# A nanobody on a bacterial tautomerase: what each mutation does

Our target is a bacterial tautomerase, an enzyme of a family that shifts protons within small molecules; the chain shown may be one domain of it.

Target sequence: MAYIEIFPKSAAAQAQLTECCAQLMEMLQDAVRSVFKVPEHDIIIELDQCKVLAFNASAVRAAAVPDVAIKVSTSDVELRPEFQALCDQIVSGWNAQFGDSLGVEVWVSVIEAWGCNLSFD

The site is mostly helical. One stretch runs from Gln16 to Arg33, and a second from Gln89 to Phe98, ending at the loop residue Gly99. It mixes greasy residues (Met27, Ala96, Phe98) with charged ones (Glu26, Asp30, Arg33).

The binder is a nanobody, which reaches the target through three loops, CDR1, CDR2 and CDR3.

Starting nanobody: QVQLQESGGGLVQAGGSLRLSCAASGRTTSILAMGWFRQAPGKEREFVAAIAMLGGVTKYVDSVKGRFTISRDNSKNTVYLEMNSLKPEDTAVYYCGAITIVTDKYEDLEEYNYWGQGTQVTVSS

In silico complex, binder last:
């Protein structure tokens, strides 16, 4: 399973991504499917609507705050060798679409998860 | 499948203007970029302009920069080519194309998965 969370860091970025969310979803699904070999039904994508309350002061001073952060999480530790390839593919596809208009930062991690959800068998 | 329908072609005098439209239908959420190519008789189809559907990055061939503007309306799944200061050498059949794969090579004919039927633009001197 792969879980993608998209964190726009401004209302303008949020509105822009909402306008194209179906195409954004398909682009991100294609990246995760092609690199992680995860089937489409095992990929969850969320567009976050929260407000940023604070940035760290050193990032603000360095003008290093991204317009959008994307976090990809997987419970499969065997995918670690593919993490850089996924980052590269998401960043490449992002830059082809947005150029300099929206900067992106991508994080990929393993989550050891203890789920409380139920199987529905 | 994606279907593309061009419109807006016609006859115009040199220095005039036209606006082409390309409406997409079918599986339009798969479209990542749309572009315009043109083909004069006896010549190969050449790149004119393209636009990224998510972020709106545009590319133009040098010969049309400053004269042509590509734009999009994602709510209508439609791309427009506004052509100003038209010259006789702009005379061609204009084709709309769609890219459904991740690429930054919008100028490359081979990247386009779907094509419209074309619309004739004729610029008289």
């Amino acid at each position: 399973m792969a879980y993608i969370e998209i964190f726009p860091k401004s209302a303008a970025a949020q509105a822009q991504l909402t306008e194209c969310c179906a195409q954004l979803m398909e682009m991100l699904q294609d990246a995760v499917r092609s690199v992680f070999k995860v089937p489409e039904h095992d990929i969850i994508i969320e567009l976050d609507q929260c407000k940023v309350l604070a940035f760290n002061a050193s990032a603000v001073r360095a003008a290093a705050v991204p317009d959008v952060a994307i976090k990809v999480s997987t419970s499969d530790v065997e995918l670690r060798p593919e993490f850089q390839a996924l980052c590269d593919q998401i960043v490449s596809g992002w830059n082809a679409q947005f150029g300099d208009s929206l900067g992106v930062e991508v994080w990929v991690s393993v989550i050891e998860a203890w789920g409380c959800n139920l199987s529905f068998d | 499948q994606v279907q593309l329908q061009e419109s807006g072609g016609g006859l115009v005098q040199a220095g005039g203007s036209l606006r082409l439209s390309c409406a997409a239908s079918g599986r339009t959420t798969s479209i990542l970029a749309m572009g315009w190519f043109r083909q004069a008789p006896g010549k190969e189809r050449e790149f004119v302009a393209a636009i990224a559907m998510l972020g709106g990055v545009t590319k133009y061939v040098d010969s049309v920069k400053g004269r042509f503007t590509i734009s999009r309306d994602n709510s209508k799944n439609t791309v427009y080519l506004e052509m100003n200061s038209l010259k006789p050498e702009d005379t061609a059949v204009y084709y709309c194309g769609a890219i459904t794969i991740v690429t930054d090579k919008y100028e490359d004919l081979e990247e386009y998965n779907y094509w419209g039927q074309g619309t004739q633009v004729t610029v008289s001197s």

Numbering simply counts along each chain. All structures and outcomes here come from a structure prediction model, not from experiments.

In the starting pose, binder Leu54 in CDR2 sits among target Cys20, Gln23, Leu24, Gln97 and Phe98. Several CDR2 residues hydrogen-bond to target Gln97 through their backbones. CDR1 contributes Arg27, Thr29 and Leu32, and CDR3 contributes Tyr106.

## 1. p.Ala52Gly and p.Tyr106Leu

This variant pairs a CDR2 mutation with a CDR3 one, and predicted affinity falls sharply. The starting nanobody remains the best design so far. There, Ala52 packs on target Gln97, while Tyr106 packs on target Ala96 and its side chain hydrogen-bonds to that residue's backbone. The model finds no reliable placement for the variant. Glycine loses a methyl group and leucine loses an aromatic ring, either of which may matter; the pair cannot be separated.

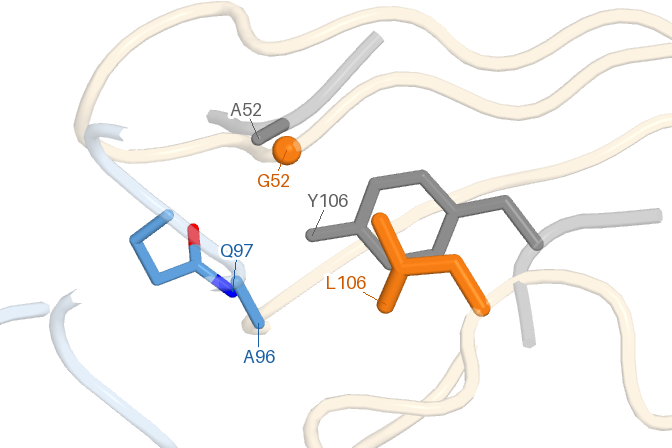
Close-up of p.Tyr106Leu and p.Ala52Gly near target Ala96 and Gln97, with the old side chains gray, the new ones orange and the target's residues blue. The close-ups each come from a single predicted structure, whose polar contacts are dashed; the text goes by what most predictions agree on, which may be fewer bonds.

## 2. p.Leu32Phe

Here a CDR1 leucine becomes phenylalanine. The mutation is predicted to be harmless, with no real change in affinity, so Leu32 stays. Leucine packs on target Met27; phenylalanine keeps that contact and adds Gly93, Ala96 and Gln97. The backbone hydrogen bond from position 32 to Gln97 survives, but Met53 in CDR2 loses its own. The wider ring probably explains the extra packing, though not why the gain goes unrewarded.

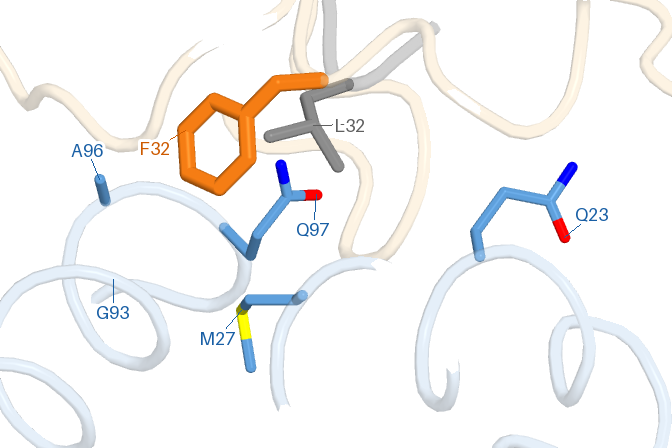
Close-up of p.Leu32Phe with target residues Gln23, Met27, Gly93, Ala96 and Gln97.

## 3. p.Ile31Asp and p.Tyr106Phe

One mutation is in CDR1, the other in CDR3. Together they are computed to be strongly unfavorable, and neither is kept. In the best design so far, Ile31 only grazes target Gln23, while Tyr106 packs on and hydrogen-bonds to Ala96. The variant has no trustworthy pose. Aspartate brings a negative charge to a site that already holds acidic Glu26 and Asp30, which may be unwelcome, but this pair cannot tell us which mutation does the harm.

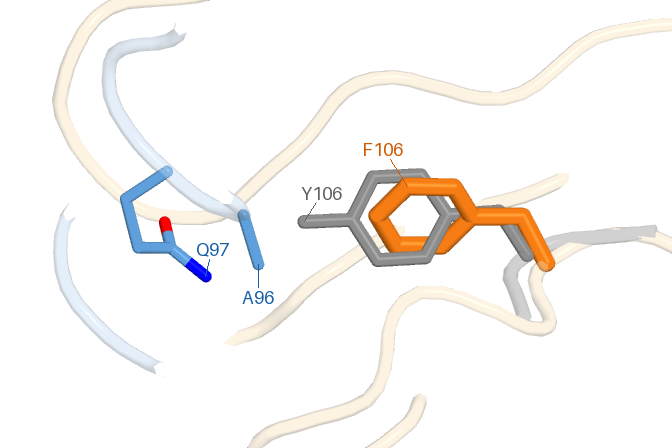
Close-up of p.Tyr106Phe, laid onto the earlier design's pose, with target residues Ala96 and Gln97.

## 4. p.Leu54Tyr

Now the central CDR2 leucine becomes tyrosine. The variant scores far below the best design so far, and Leu54 stays. That leucine touches five target residues, Cys20, Gln23, Leu24, Gln97 and Phe98, and its backbone hydrogen-bonds to Gln97. With tyrosine, the model no longer settles on a pose. A likely reason is size: the larger, more polar side chain may not fit where leucine does.

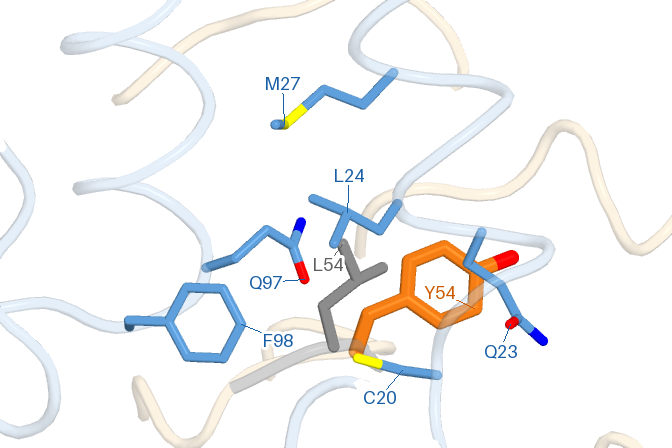
Close-up of p.Leu54Tyr with target residues Cys20, Gln23, Leu24, Met27, Gln97 and Phe98.

## 5. p.Asp104Tyr

This mutation swaps a charged CDR3 residue for an aromatic one. It is predicted to be harmful, plainly so, and Asp104 is retained. The aspartate makes only glancing contact with target Ala96, so little is lost there. The variant's own pose is uncertain, and the contacts do not explain the drop. Tyrosine's added bulk is one possibility.

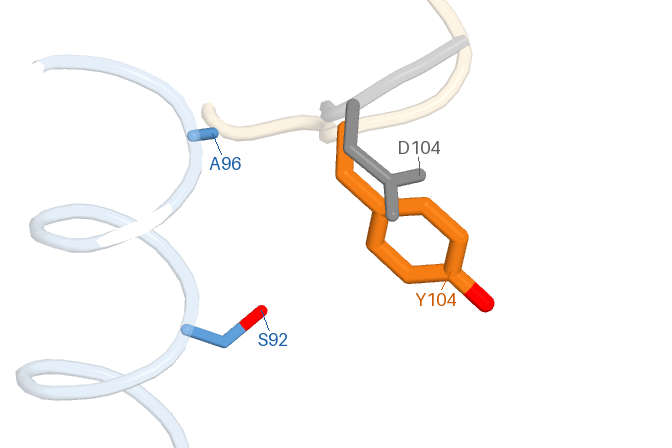
Close-up of p.Asp104Tyr with target residues Ser92 and Ala96.

## 6. p.Val57His

At the end of CDR2, valine becomes histidine. Predicted affinity rises, and the variant becomes the best design so far, so His57 is carried forward. Valine packs on target Gln97 and Phe98. Histidine packs on Ala96, Phe98 and Gly99, and its backbone now bonds to the backbone of Gln97. Nearby, Met53 gives up its backbone bond to Gln97. Histidine's flat aromatic ring may simply offer more surface here than valine.

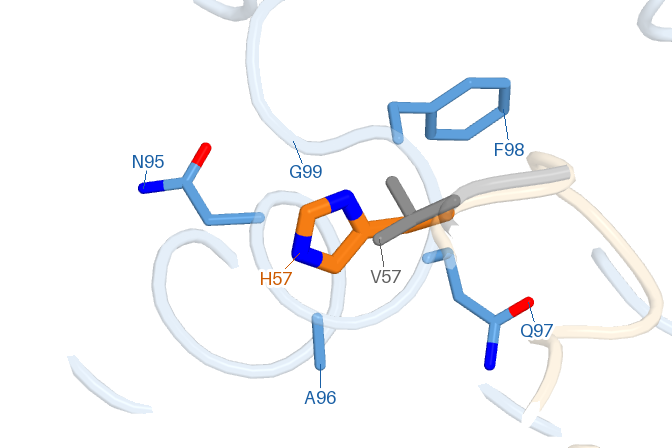
Close-up of p.Val57His with target residues Asn95, Ala96, Gln97, Phe98 and Gly99.

## 7. p.Leu32Phe

We return to the CDR1 mutation of the second variant, now with His57 in place. This time it is computed to be favorable, and Phe32 joins the best design so far. Leucine packs on target Gln23 and Met27; phenylalanine trades Gln23 for Gly93, Ala96 and Gln97, keeping Met27 and the backbone bond to Gln97. Leu54 also gains Met27, while Val102 in CDR3 loses Met27 and Asp30. The broad aromatic ring plausibly helps, but the contacts do not show why it pays only in this background.

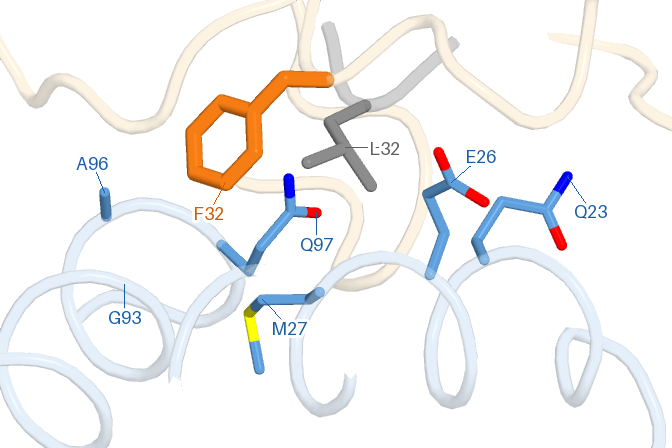
Close-up of p.Leu32Phe with target residues Gln23, Glu26, Met27, Gly93, Ala96 and Gln97.

## 8. p.Phe32Lys and p.Tyr106Ser

Both mutations replace an aromatic residue, one in CDR1 and one in CDR3. The pair is predicted to be severely damaging, and both aromatics stay. Lys32 forms a salt bridge with target Asp30 and keeps the backbone bond to Gln97, but the packing of Phe32 is gone. Ser106 holds no lasting contact, where Tyr106 had packed on and bonded to Ala96. It seems that one new charge pair does not repay the loss of two rings, though their shares remain unknown.

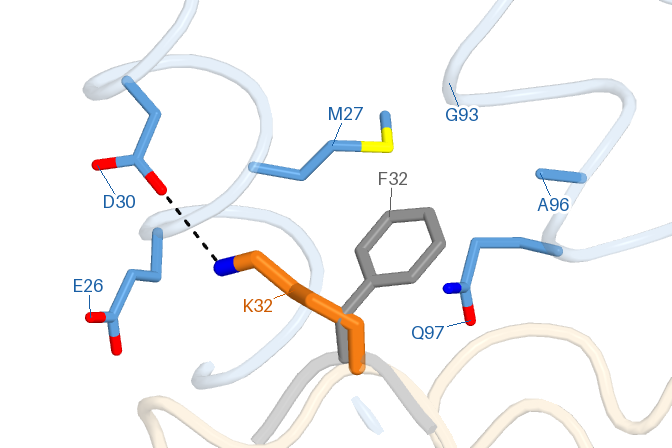
Close-up of p.Phe32Lys with target residues Glu26, Met27, Asp30, Gly93, Ala96 and Gln97.

## 9. p.Gly55Pro

A CDR2 glycine becomes proline. Predicted affinity drops steeply, and Gly55 remains. Its contribution is a backbone hydrogen bond to target Gln97. The model cannot place the variant with confidence, so we have no new contacts to read. Proline is much stiffer than glycine, and that may disturb a loop that relies on its backbone.

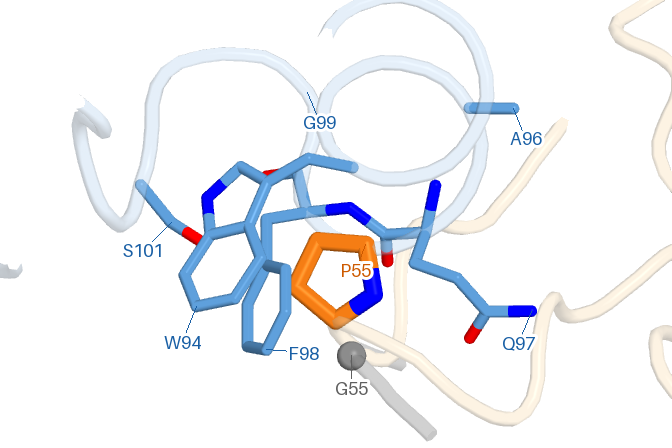
Close-up of p.Gly55Pro, laid onto the earlier design's pose, with target residues Trp94, Ala96, Gln97, Phe98, Gly99 and Ser101.

## 10. p.Leu54Pro

Next door, the central leucine becomes proline. This too scores far below the best design so far, and Leu54 stays. In that design it packs on target Cys20, Gln23, Leu24, Met27, Gln97 and Phe98, with a backbone bond to Gln97. No dependable pose emerges for the variant. Proline is both smaller and more rigid, so it probably cannot replace this greasy packing.

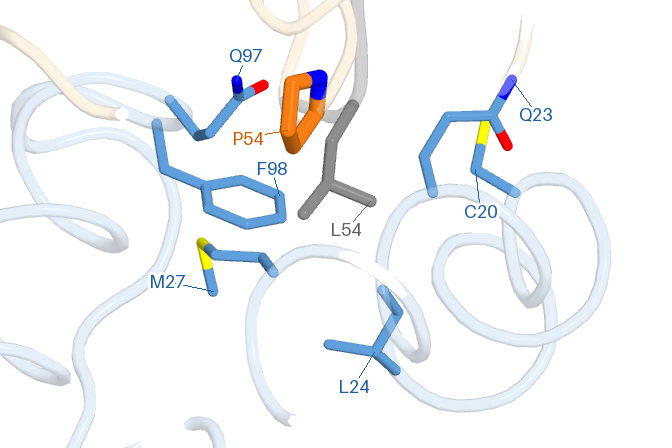
Close-up of p.Leu54Pro, laid onto the earlier design's pose, with target residues Cys20, Gln23, Leu24, Met27, Gln97 and Phe98.

## 11. p.Ser30Ala and p.Gly55Leu

One mutation trims a CDR1 serine; the other adds a side chain to the CDR2 glycine. The combination is predicted to be badly damaging and is dropped. Ser30 merely brushes target Glu26, whereas Gly55 holds its backbone bond to Gln97. The variant's pose is unreliable. Leucine's bulk at position 55 is the likelier problem, but the test does not isolate it.

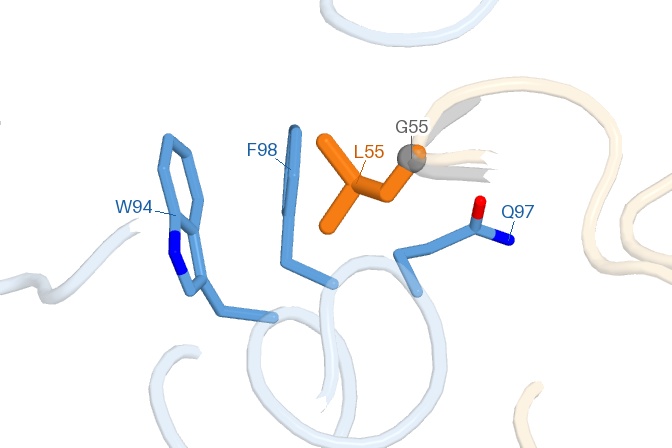
Close-up of p.Gly55Leu, laid onto the earlier design's pose, with target residues Trp94, Gln97 and Phe98.

## 12. p.Tyr106Ile

Position 106 in CDR3 now changes alone, from tyrosine to isoleucine. The mutation is computed to be unfavorable, and Tyr106 stays. Tyrosine packs on target Ala96 and its side chain bonds to the backbone there. Isoleucine makes only faint contact with Ala96. It lacks both the ring and the hydroxyl, and this variant alone cannot say which counts more.

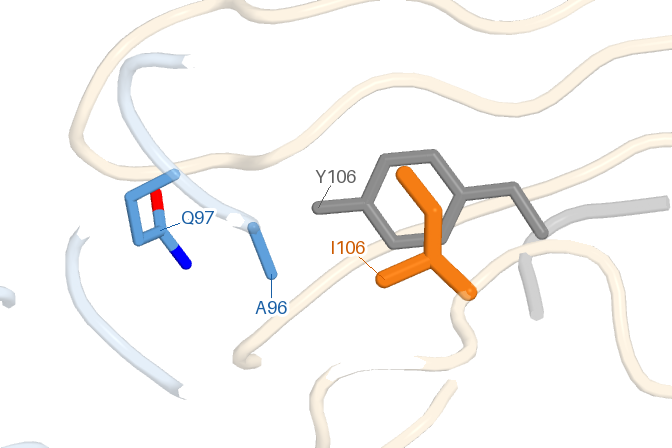
Close-up of p.Tyr106Ile with target residues Ala96 and Gln97.

## 13. p.Ser30Lys and p.Tyr106Phe

A CDR1 serine becomes lysine, and the CDR3 tyrosine becomes phenylalanine. Predicted affinity rises, and both mutations enter the best design so far. Lys30 packs on target Glu26 and forms a salt bridge with it, despite sitting near the like-charged Arg33. Phe106 gives up the hydrogen bond but still packs on Ala96. Opposite charges probably favor Lys30, yet the gain belongs to the pair.

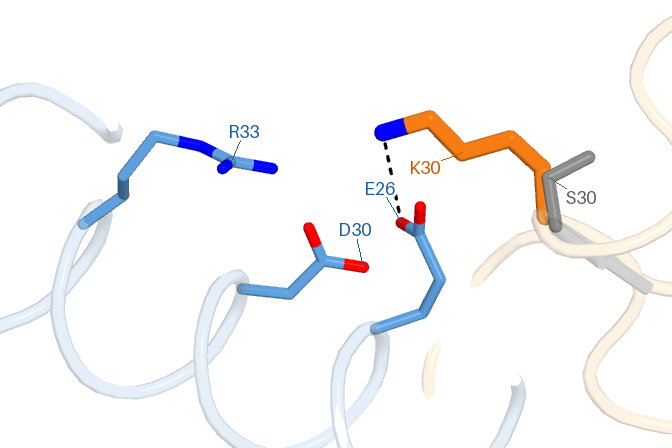
Close-up of p.Ser30Lys with target residues Glu26, Asp30 and Arg33.

## 14. p.Thr29Val and p.Gly55Arg

Here a CDR1 threonine becomes valine and the CDR2 glycine becomes arginine. The pair is predicted to be highly damaging, so Thr29 and Gly55 remain. Thr29 packs on target Ala22, and Gly55 bonds to Gln97 through its backbone. Again the pose is not trustworthy. Arginine is long and charged where glycine has no side chain, a plausible source of trouble, though valine's part is untested.

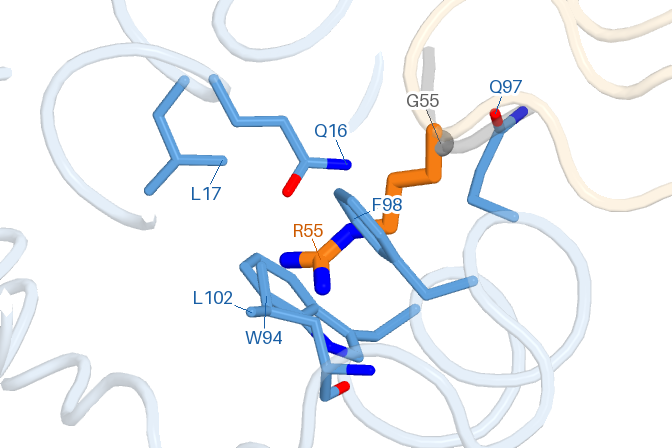
Close-up of p.Gly55Arg, laid onto the earlier design's pose, with target residues Gln16, Leu17, Trp94, Gln97, Phe98 and Leu102.

## 15. p.Met34Val and p.Val102Ile

The first mutation lies at the end of CDR1, the second in CDR3. Together they are predicted to be advantageous, and both are carried forward. Position 34 has no steady target contact before or after. Val102 barely meets target Gly93, while Ile102 packs on Met27, Ala31 and Gln89. Isoleucine's slightly larger greasy side chain may account for that new packing, but the contribution of Val34 stays open.

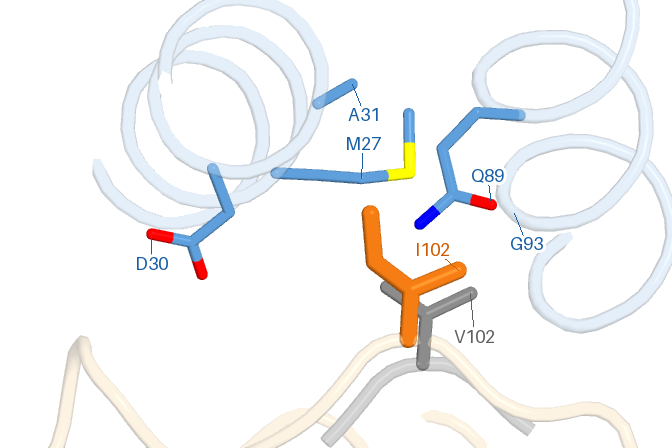
Close-up of p.Val102Ile with target residues Met27, Asp30, Ala31, Gln89 and Gly93.

## 16. p.Ala52Ile and p.Ile102Arg

Now a small CDR2 residue grows, and the new CDR3 isoleucine becomes arginine. The variant scores far below the best design so far, and both changes are discarded. Ala52 packs on target Gln97; Ile102 packs on Met27, Ala31 and Gln89. The model offers no firm pose to replace these. Arginine's charge may suit that greasy contact poorly, but the bulkier Ile52 could be equally to blame.

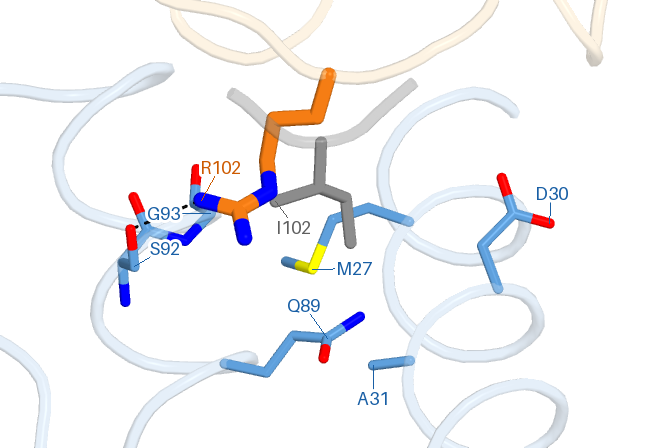
Close-up of p.Ile102Arg with target residues Met27, Asp30, Ala31, Gln89, Ser92 and Gly93.

## 17. p.His57Arg and p.Phe106Ile

This variant changes the end of CDR2 and the CDR3 aromatic. The pair is predicted to be harmful, and His57 and Phe106 stay. Arg57 actually gains contacts: it packs on target Ala96 as well as Gln97, Phe98 and Gly99, and its side chain bonds to the backbone of Asn95. Ile106, however, barely reaches Ala96, where Phe106 packs. Losing the ring may outweigh the gains, in keeping with the earlier isoleucine at this position.

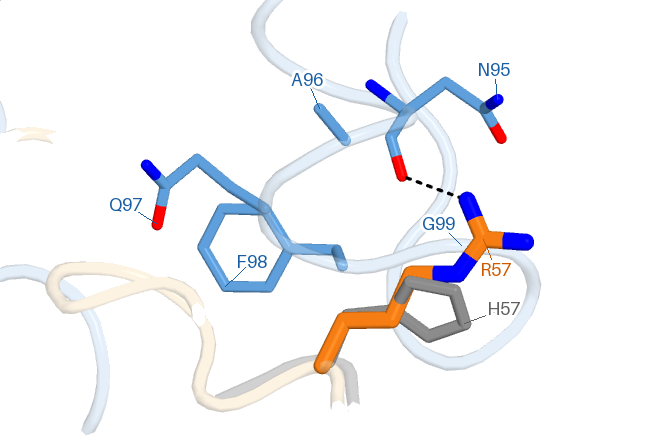
Close-up of p.His57Arg with target residues Asn95, Ala96, Gln97, Phe98 and Gly99.

## The final design

The overall best is the design from the fifteenth variant. It carries p.Ser30Lys, p.Leu32Phe, p.Met34Val, p.Val57His, p.Val102Ile and p.Tyr106Phe, and its predicted affinity is far above that of the start.

Final nanobody: QVQLQESGGGLVQAGGSLRLSCAASGRTTKIFAVGWFRQAPGKEREFVAAIAMLGGHTKYVDSVKGRFTISRDNSKNTVYLEMNSLKPEDTAVYYCGAITIITDKFEDLEEYNYWGQGTQVTVSS

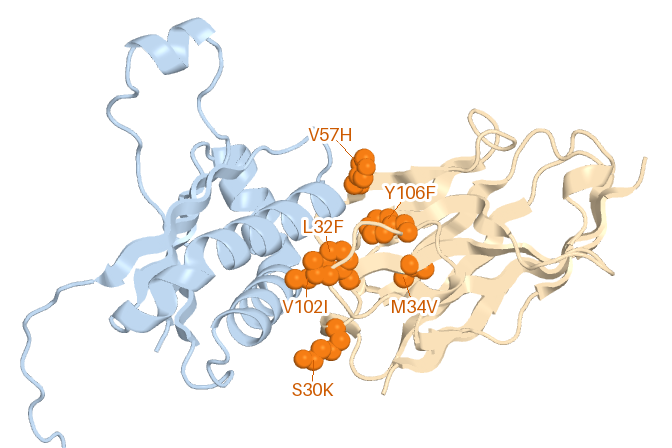
The whole final complex, with the target pale blue, the binder pale orange, and the side chains that differ from the start shown as orange spheres.

## What this target wants from a binder

The predictions favor a greasy core with a well-kept CDR2 backbone. At position 54, keep leucine: tyrosine and proline each fail alone. At 55, keep glycine; proline fails alone, and leucine and arginine fail in pairs. Both residues support the backbone bonding to target Gln97.

Around that core, aromatics do well. Phenylalanine at 32 packs across Met27, Gly93, Ala96 and Gln97, although its benefit appears only once His57 is present. Histidine at 57 helps alone; arginine there is tested only beside another change. At 106, an aromatic ring against Ala96 looks best. Isoleucine is worse alone, and phenylalanine appears in both a winning and a losing pair, so the hydroxyl seems dispensable in the right setting.

At the edges, lysine at 30 can pair with Glu26, and isoleucine at 102 can pack on Met27, Ala31 and Gln89, though each arrives with a partner mutation. Small alanine at 52 is the safe choice, since both replacements sit in failed pairs. Avoid tyrosine at 104, and be wary of giving up greasy contacts for a new charge.